Researcher: A phenylalanine sits in a loop near the N-terminus of our target, a bacterial type 12 methyltransferase, and a 71-residue minibinder is modelled against the surface around it.

The target sequence is: MVACPLCFNLVNIDTLKGIDKKAYSYCNCCKLIFASIDDLLSLEDEKNRYLKHNNGIEYPGYVKFLNQAIEPVKELLLSNMECLDYGCGPKPTLSILLTQMGLICNDYDPIFFPDLPQKTYDFIFATECFEHFYYPKKELEIIKSHLKPNGYLVLMTTLWDDLENFSSWHYANDDTHVTFYHAETLKYISELFGFSILQIIDNRVIILQNANLG

The starting binder is: MSFEERLKKFFFESFNDIKKQYKLSDNEGFLEFFEEYFGSVPKFSIEFEGKEEYFTYEELKKLFKEYIKES

Folding the sequences together gives this model.
Amino acid sequence: MVACPLCFNLVNIDTLKGIDKKAYSYCNCCKLIFASIDDLLSLEDEKNRYLKHNNGIEYPGYVKFLNQAIEPVKELLLSNMECLDYGCGPKPTLSILLTQMGLICNDYDPIFFPDLPQKTYDFIFATECFEHFYYPKKELEIIKSHLKPNGYLVLMTTLWDDLENFSSWHYANDDTHVTFYHAETLKYISELFGFSILQIIDNRVIILQNANLG
Amino acid sequence: MSFEERLKKFFFESFNDIKKQYKLSDNEGFLEFFEEYFGSVPKFSIEFEGKEEYFTYEELKKLFKEYIKES
């Protein structure tokens, strides 16, 4: 057995098969699905995979994709607010979009932009990055500590819905995707870290608000 | 082997798996990890030999202390 990297309940190894024919573990407590530790890419291989993506301000499809995280919170984004793009990747783009709206946005990525400022933010965006985090509890602890009271966390990650469909689910057809979240996983995260779930949009964009007591 | 001996062997293999999963290099680091992260879990549910089994943190900690002593 292994320990769930979110809730630390004991989990049977390799109880699911993905579309990639690799084995995955399922936590029946918090509904996290996660890859075998032996199937994780090296840091160098993971980095090379990210560098191949058509990411950047020059790609209209990518810009349209990131706007799915901005549009639901657009009326909450005030010009004096400070934002963090958590897991910005090799070509920061969300921060450019927010800057064009008159906001301040810092970029953080554990591989490409590893210097995280020692401050708190009004908004933290984590777009298409949580599925790459094998130790999501550690990442959520960092996010919580950098979020102001009543601040917002915007996650963008595609949620799994039905275990019977996992073996045909194309979101797992990427060897950099190592953790997969369910709506119940988001409820667990919210209870553990003192967030409120404000909205879940298209089973992909999750808007969370931090408690005023921290 | 008795049920108790099979269960102990299963947990010792699981503690080895967890040690690998979290890249823990020694028993002192693993003990600190175990107390920090498993201490907040009120009840563990596992499937063992086709049956669902339940353990408290204190029951798991007893098995973990035996693992540390024997490794």

How do they meet?

Modeller: Every structure and every effect on binding here is computed by a predictive model, not measured. That phenylalanine is target F8, and the binder's second helix lies against it. The first helix runs along target M1, V2 and A3 toward Y134 and Y135, while a binder strand passes target L10.

Researcher: The first round makes the binder substitutions F10Y/S14Q. Both original residues touch target M1 from the first helix, and S14 hydrogen-bonds to its backbone. What happens?

Modeller: Computed binding goes down sharply, so the starting design remains the current lead. The variant cannot be placed reliably on the target. Larger side chains may crowd M1, but neither substitution can be blamed alone.

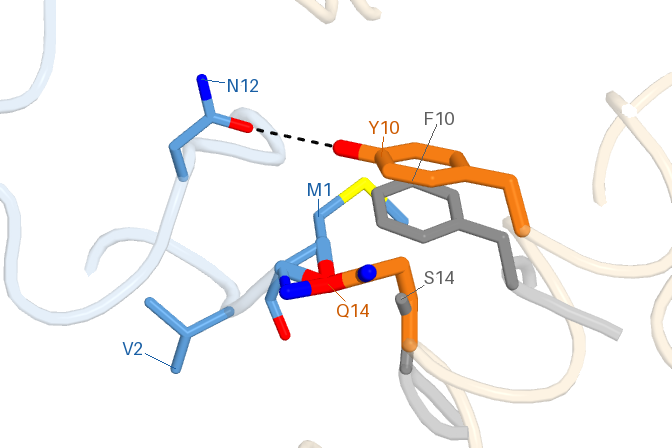
F10Y/S14Q near target M1, V2 and N12, with old side chains gray, new ones orange and target residues blue. The close-ups each come from a single predicted structure, whose polar contacts are dashed; the text follows the consensus of the predictions, so the two can differ.

Researcher: What about S14T/F44Q? Binder S14 sits against target M1, and F44, on the first strand, rests on target L10.

Modeller: The pair is predicted to be beneficial and becomes the current lead. T14 touches target M1 and L10, although binder F11 leaves L10. Q44 lies against target N9 and L10 and hydrogen-bonds to the backbone of F8 and L10. Its amide probably satisfies exposed backbone groups that a phenyl ring cannot, though threonine may contribute too.

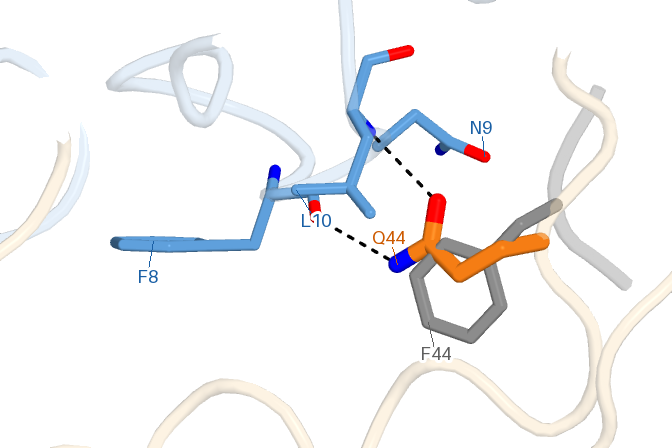
F44Q beside target F8, N9 and L10.

Researcher: And I18L/Q44F? I18, in the first helix, contacts target V2 and A3, while Q44 makes those backbone bonds.

Modeller: That is a far poorer predicted binder. L18 keeps both contacts and adds target L10, but F44 finds no lasting partner, and binder V41 leaves target F8. Losing the glutamine's bonds is the likelier cause.

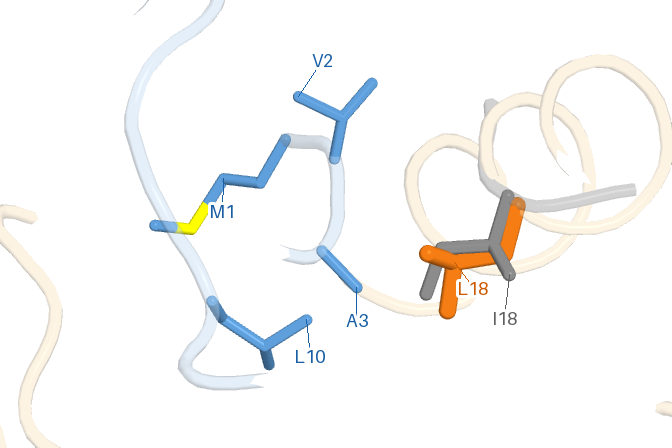
I18L with target M1, V2, A3 and L10.

Researcher: K23F/F38V changes a loop lysine with no regular target contact and a second-helix phenylalanine lying on target A3 and L10. How does it fare?

Modeller: It is computed to be strongly unfavorable. F23 reaches target I37, but V38 falls out of contact, and binder Y22 and Q44 lose their packing against target F8 and N9, respectively. Valine may be too short to fill the ring's space.

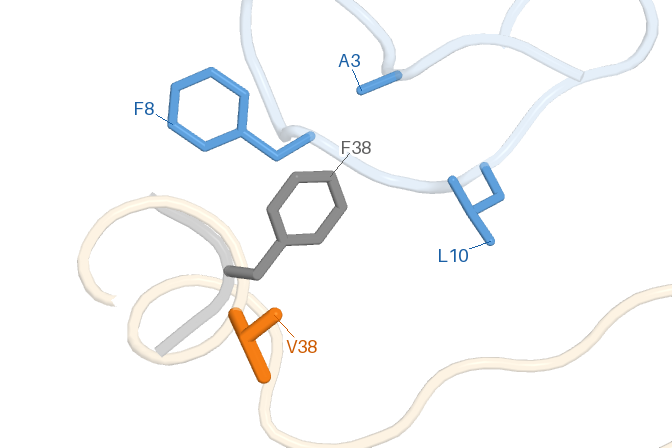
F38V alongside target A3, F8 and L10.

Researcher: Take D17G/F38I. D17, in the first helix, bonds to the backbone of target M1 and touches I13; F38 covers target A3 and L10.

Modeller: Computed binding drops steeply. G17 only grazes target M1 and V2, and I38 merely brushes target A3 and F8. Binder Q21 loses its bond to target Y134, and Y37 its contact with target K137. Glycine may loosen the helix while isoleucine underfills the ring's place.

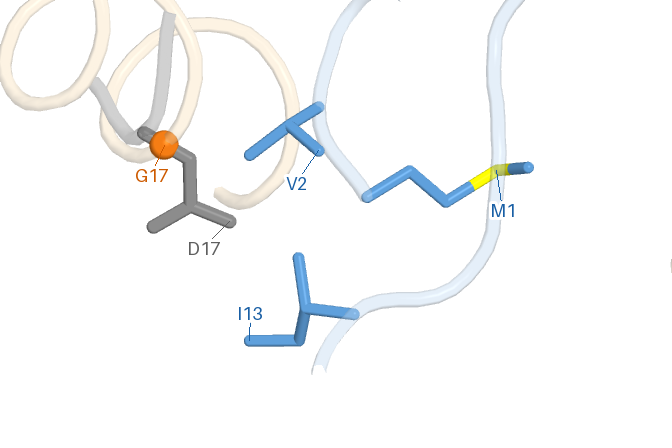
D17G near target M1, V2 and I13.

Researcher: What does Y22N/V41W do? Y22, in the first helix, bonds to the backbone of target A3 and touches F8 and Y135. V41 meets target F8 from a loop.

Modeller: It is predicted to be severely deleterious. No dependable bound arrangement emerges, so contacts cannot explain it. Removing one ring beside target F8 and inserting a larger one elsewhere could spoil the fit.

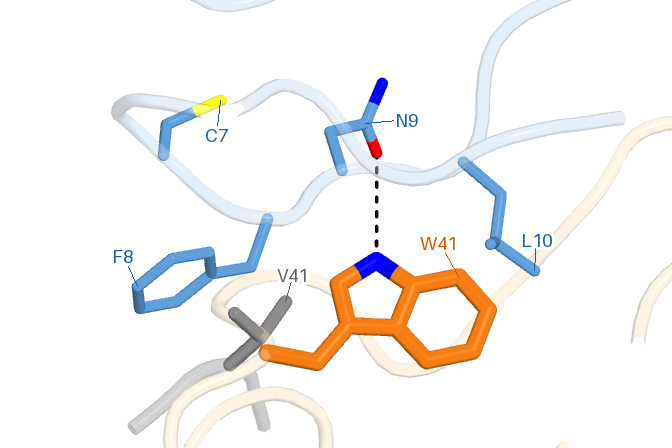
V41W with target C7, F8, N9 and L10.

Researcher: In Y37L/Q44M, the second-helix tyrosine starts against target F8 and K137, and the glutamine holds the target loop's backbone. The result?

Modeller: Much inferior by the score. L37 retains only target F8, and M44 only target L10. Binder F38 also leaves target A3, and V41 leaves target F8. Methionine's inability to replace the amide's bonds is a plausible cause.

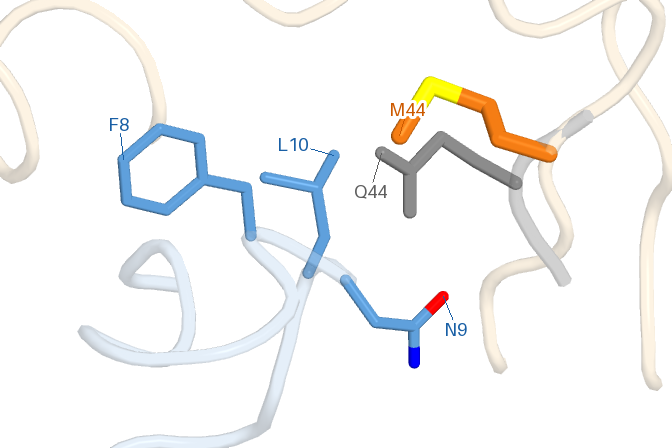
Q44M beside target F8, N9 and L10.

Researcher: And Q44L alone, at the glutamine that bonds to target F8 and L10 and touches N9?

Modeller: Computed binding goes far down. L44 touches only target L10, binder Y22 and F38 lose hold of target A3, and V41 leaves target F8. This isolates position 44, suggesting that its backbone bonds also help seat the surrounding interface.

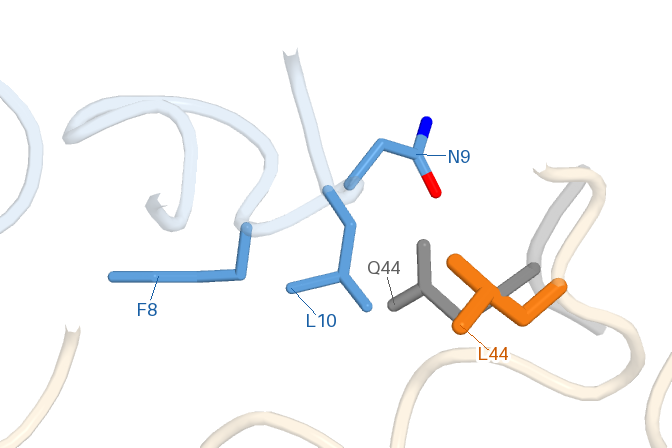
Q44L against target F8, N9 and L10.

Researcher: How about Y37N, replacing the ring that lies against target F8 and K137?

Modeller: It is computed to be favorable and joins the current lead. N37 still touches target F8 and now hydrogen-bonds to K137. Binder F11 and F55 reach target L10, and F38 trades target L10 for F8, though Q44 loses its bond to F8. A smaller residue may let the helix settle more comfortably.

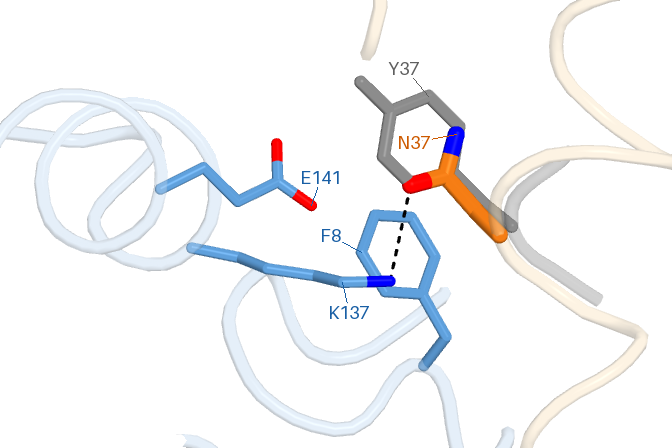
Y37N with target F8, K137 and E141.

Researcher: F11L/N37A alters that asparagine, along with the first-helix phenylalanine touching target L10. What follows?

Modeller: The pair is predicted to be roughly neutral, and the current lead stays. L11 has no persistent contact, and A37 keeps target F8 without bonding to K137. Binder T14 and F55 leave target L10, while F38 returns to it and Q44 regains its bond to target F8. The K137 bond therefore looks dispensable, unless those gains mask its loss.

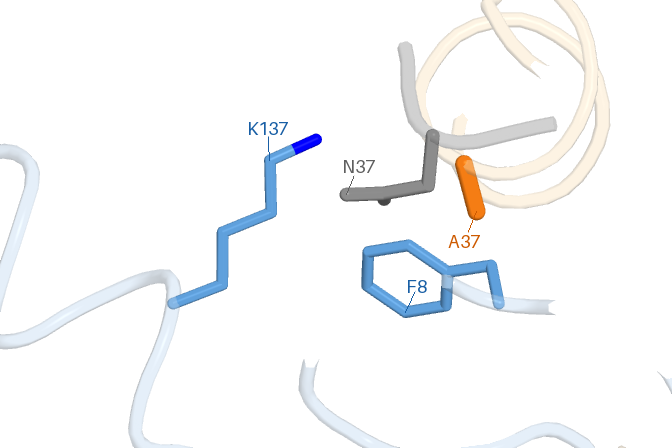
N37A near target F8 and K137.

Researcher: What of T14F? The threonine touches target M1 and L10 and bonds to the M1 backbone.

Modeller: It gives a poorer predicted binder. F14 spreads over target M1, V2, A3 and L10, but its backbone bond is gone. Binder D17 also loses its bond to target M1, and I18 loses target V2 and A3. The ring seems to gain contacts at its neighbors' expense.

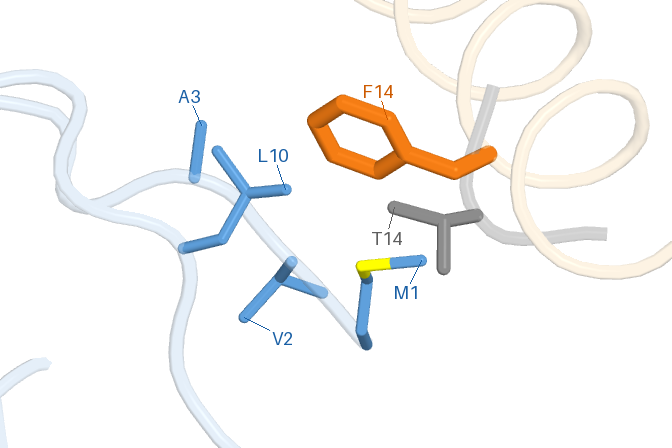
T14F among target M1, V2, A3 and L10.

Researcher: Consider Y22F/F55I. Y22 bonds to the backbone of target A3 and touches F8 and Y135; F55, on the second strand, meets target L10.

Modeller: Computed binding goes up, and both substitutions enter the current lead. F22 gives up the bond but adds target P5 to F8 and Y135, while I55 sits out of contact. Binder K20 and Q21 reach target I37 and F38 regains target L10, although T14 and Q21 each shed a backbone bond. A plain ring may suit this largely nonpolar niche, but the substitutions are not separated.

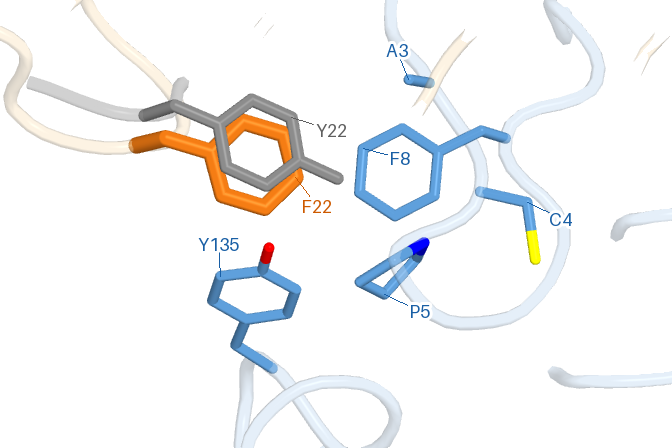
Y22F with target A3, C4, P5, F8 and Y135.

Researcher: D17I/F22M replaces that ring and the aspartate that bonds to target M1 and touches I13. How does it compare?

Modeller: By the score it is greatly inferior. I17 touches only target V2, and M22 keeps target P5 and F8 but loses Y135. Binder T14 and F38 also leave target L10. The missing aspartate bond and the missing aromatic contact could both matter.

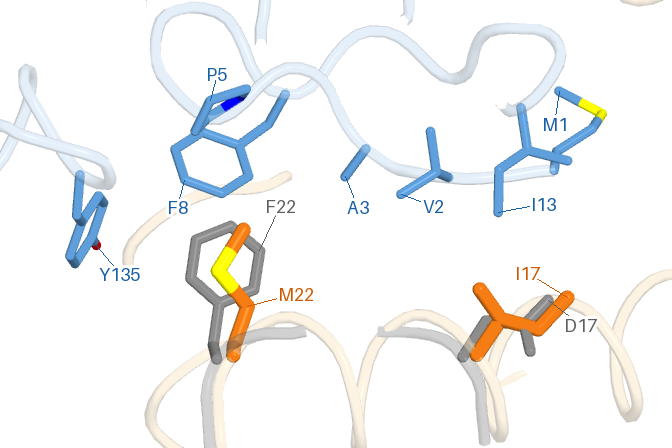
D17I/F22M amid target M1, V2, A3, P5, F8, I13 and Y135.

Researcher: And V41L/I46Y? V41 contacts target F8, and I46, on the first strand, spans target M1 and L10.

Modeller: This is predicted to be deleterious. L41 keeps target F8, but Y46 holds only target M1. Binder T14 and F38 lose target L10 as well, and Q44 loses the bond to target F8 that it makes in the current lead. Added bulk may lift the binder off that loop.

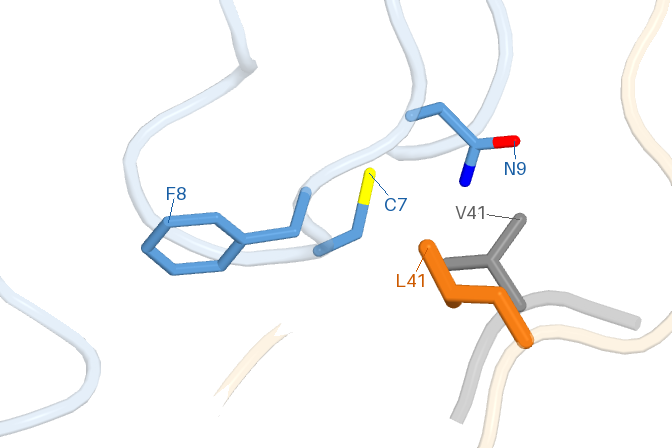
V41L beside target C7, F8 and N9.

Researcher: What comes of F22N/N37S? F22 lies among target P5, F8 and Y135; N37 touches target F8 and now bonds to both Y135 and K137.

Modeller: Computed binding goes down. N22 only skims target Y135, and S37 keeps target F8 without either bond. Since alanine seems tolerated at binder position 37, the lost ring is the more probable cause.

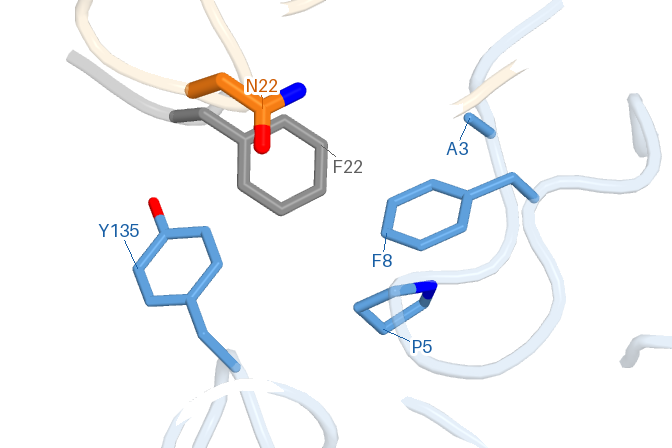
F22N near target A3, P5, F8 and Y135.

Researcher: With T14I/F33S, the threonine starts on target M1 and L10, and the second-helix phenylalanine on target F8 and Y135. What is the prediction?

Modeller: The pair is computed to be unfavorable. I14 keeps the same partners, whereas S33 no longer reaches the target, and binder K20 and Q21 slip off target I37. Uncovering target F8 and Y135 may be responsible, though isoleucine cannot be cleared.

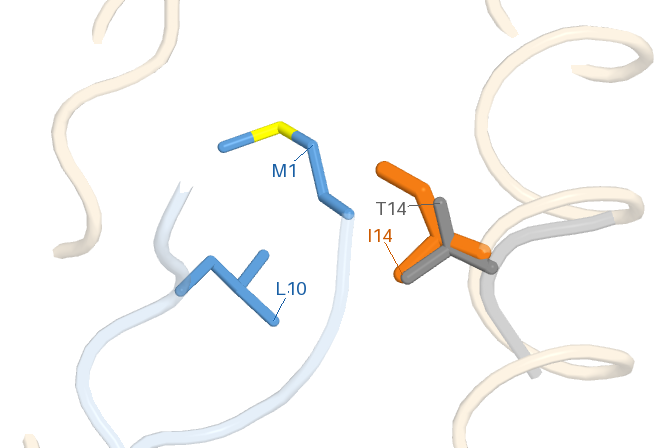
T14I against target M1 and L10.

Researcher: How about Q21I? This first-helix glutamine touches target V2, I37 and Y134, and hydrogen-bonds to Y134 and the A3 backbone.

Modeller: Computed binding falls heavily, and the current lead stands. The variant's placement is too uncertain to read contacts from. Isoleucine cannot make the amide's bonds, which probably help position the helix.

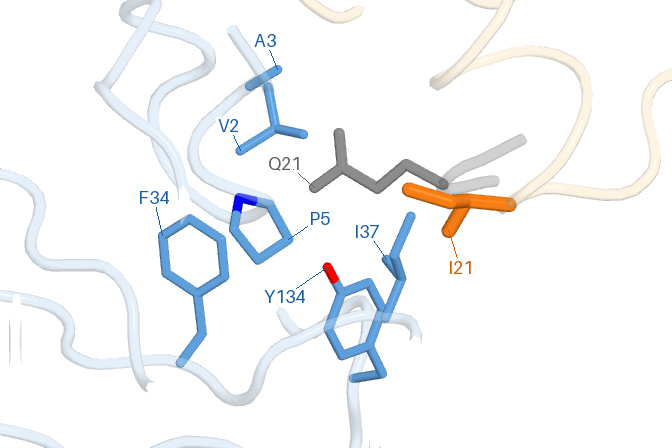
Q21I laid onto the earlier design's pose, with target V2, A3, P5, F34, I37 and Y134.

Researcher: Which design is best overall?

Modeller: The one carrying S14T/Y22F/Y37N/F44Q/F55I. It is a far better predicted binder than the start, and its interface is modelled with confidence.

Its sequence is: MSFEERLKKFFFETFNDIKKQFKLSDNEGFLEFFEENFGSVPKQSIEFEGKEEYITYEELKKLFKEYIKES

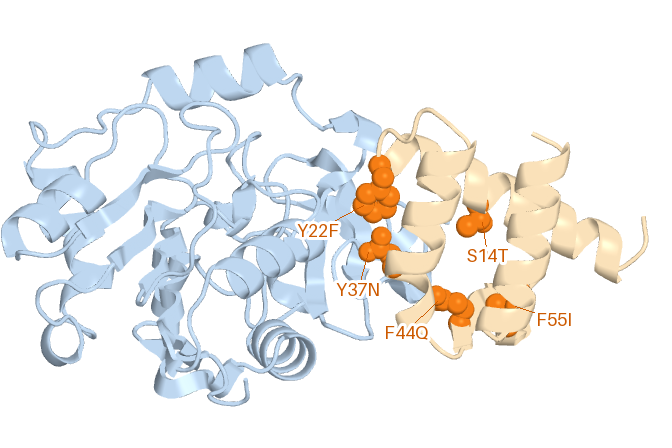
The whole final complex, with the target pale blue, the binder pale orange and side chains that differ from the start as orange spheres.

Researcher: So what does this target want from a binder?

Modeller: The predictions favor polar side chains that bond to exposed target backbone, set among well-fitted nonpolar ones. The clearest cases are binder Q44, facing target F8 and L10, and binder Q21, facing target A3 and Y134. A hydrophobic substitution at either alone sharply lowers computed binding. Binder D17 appears to serve target M1 similarly, though that evidence comes from paired substitutions.

Around target F8, paired rounds also point to phenylalanines at binder positions 22, 33 and 38, while asparagine is favored over tyrosine at 37. Compact residues, namely T14, V41 and I46, complete the binder's cover of target M1, F8 and L10. The predictions argue against removing the polar anchors, shrinking those rings, or putting bulky side chains at 14, 41 and 46, even where a larger residue would touch more of the target.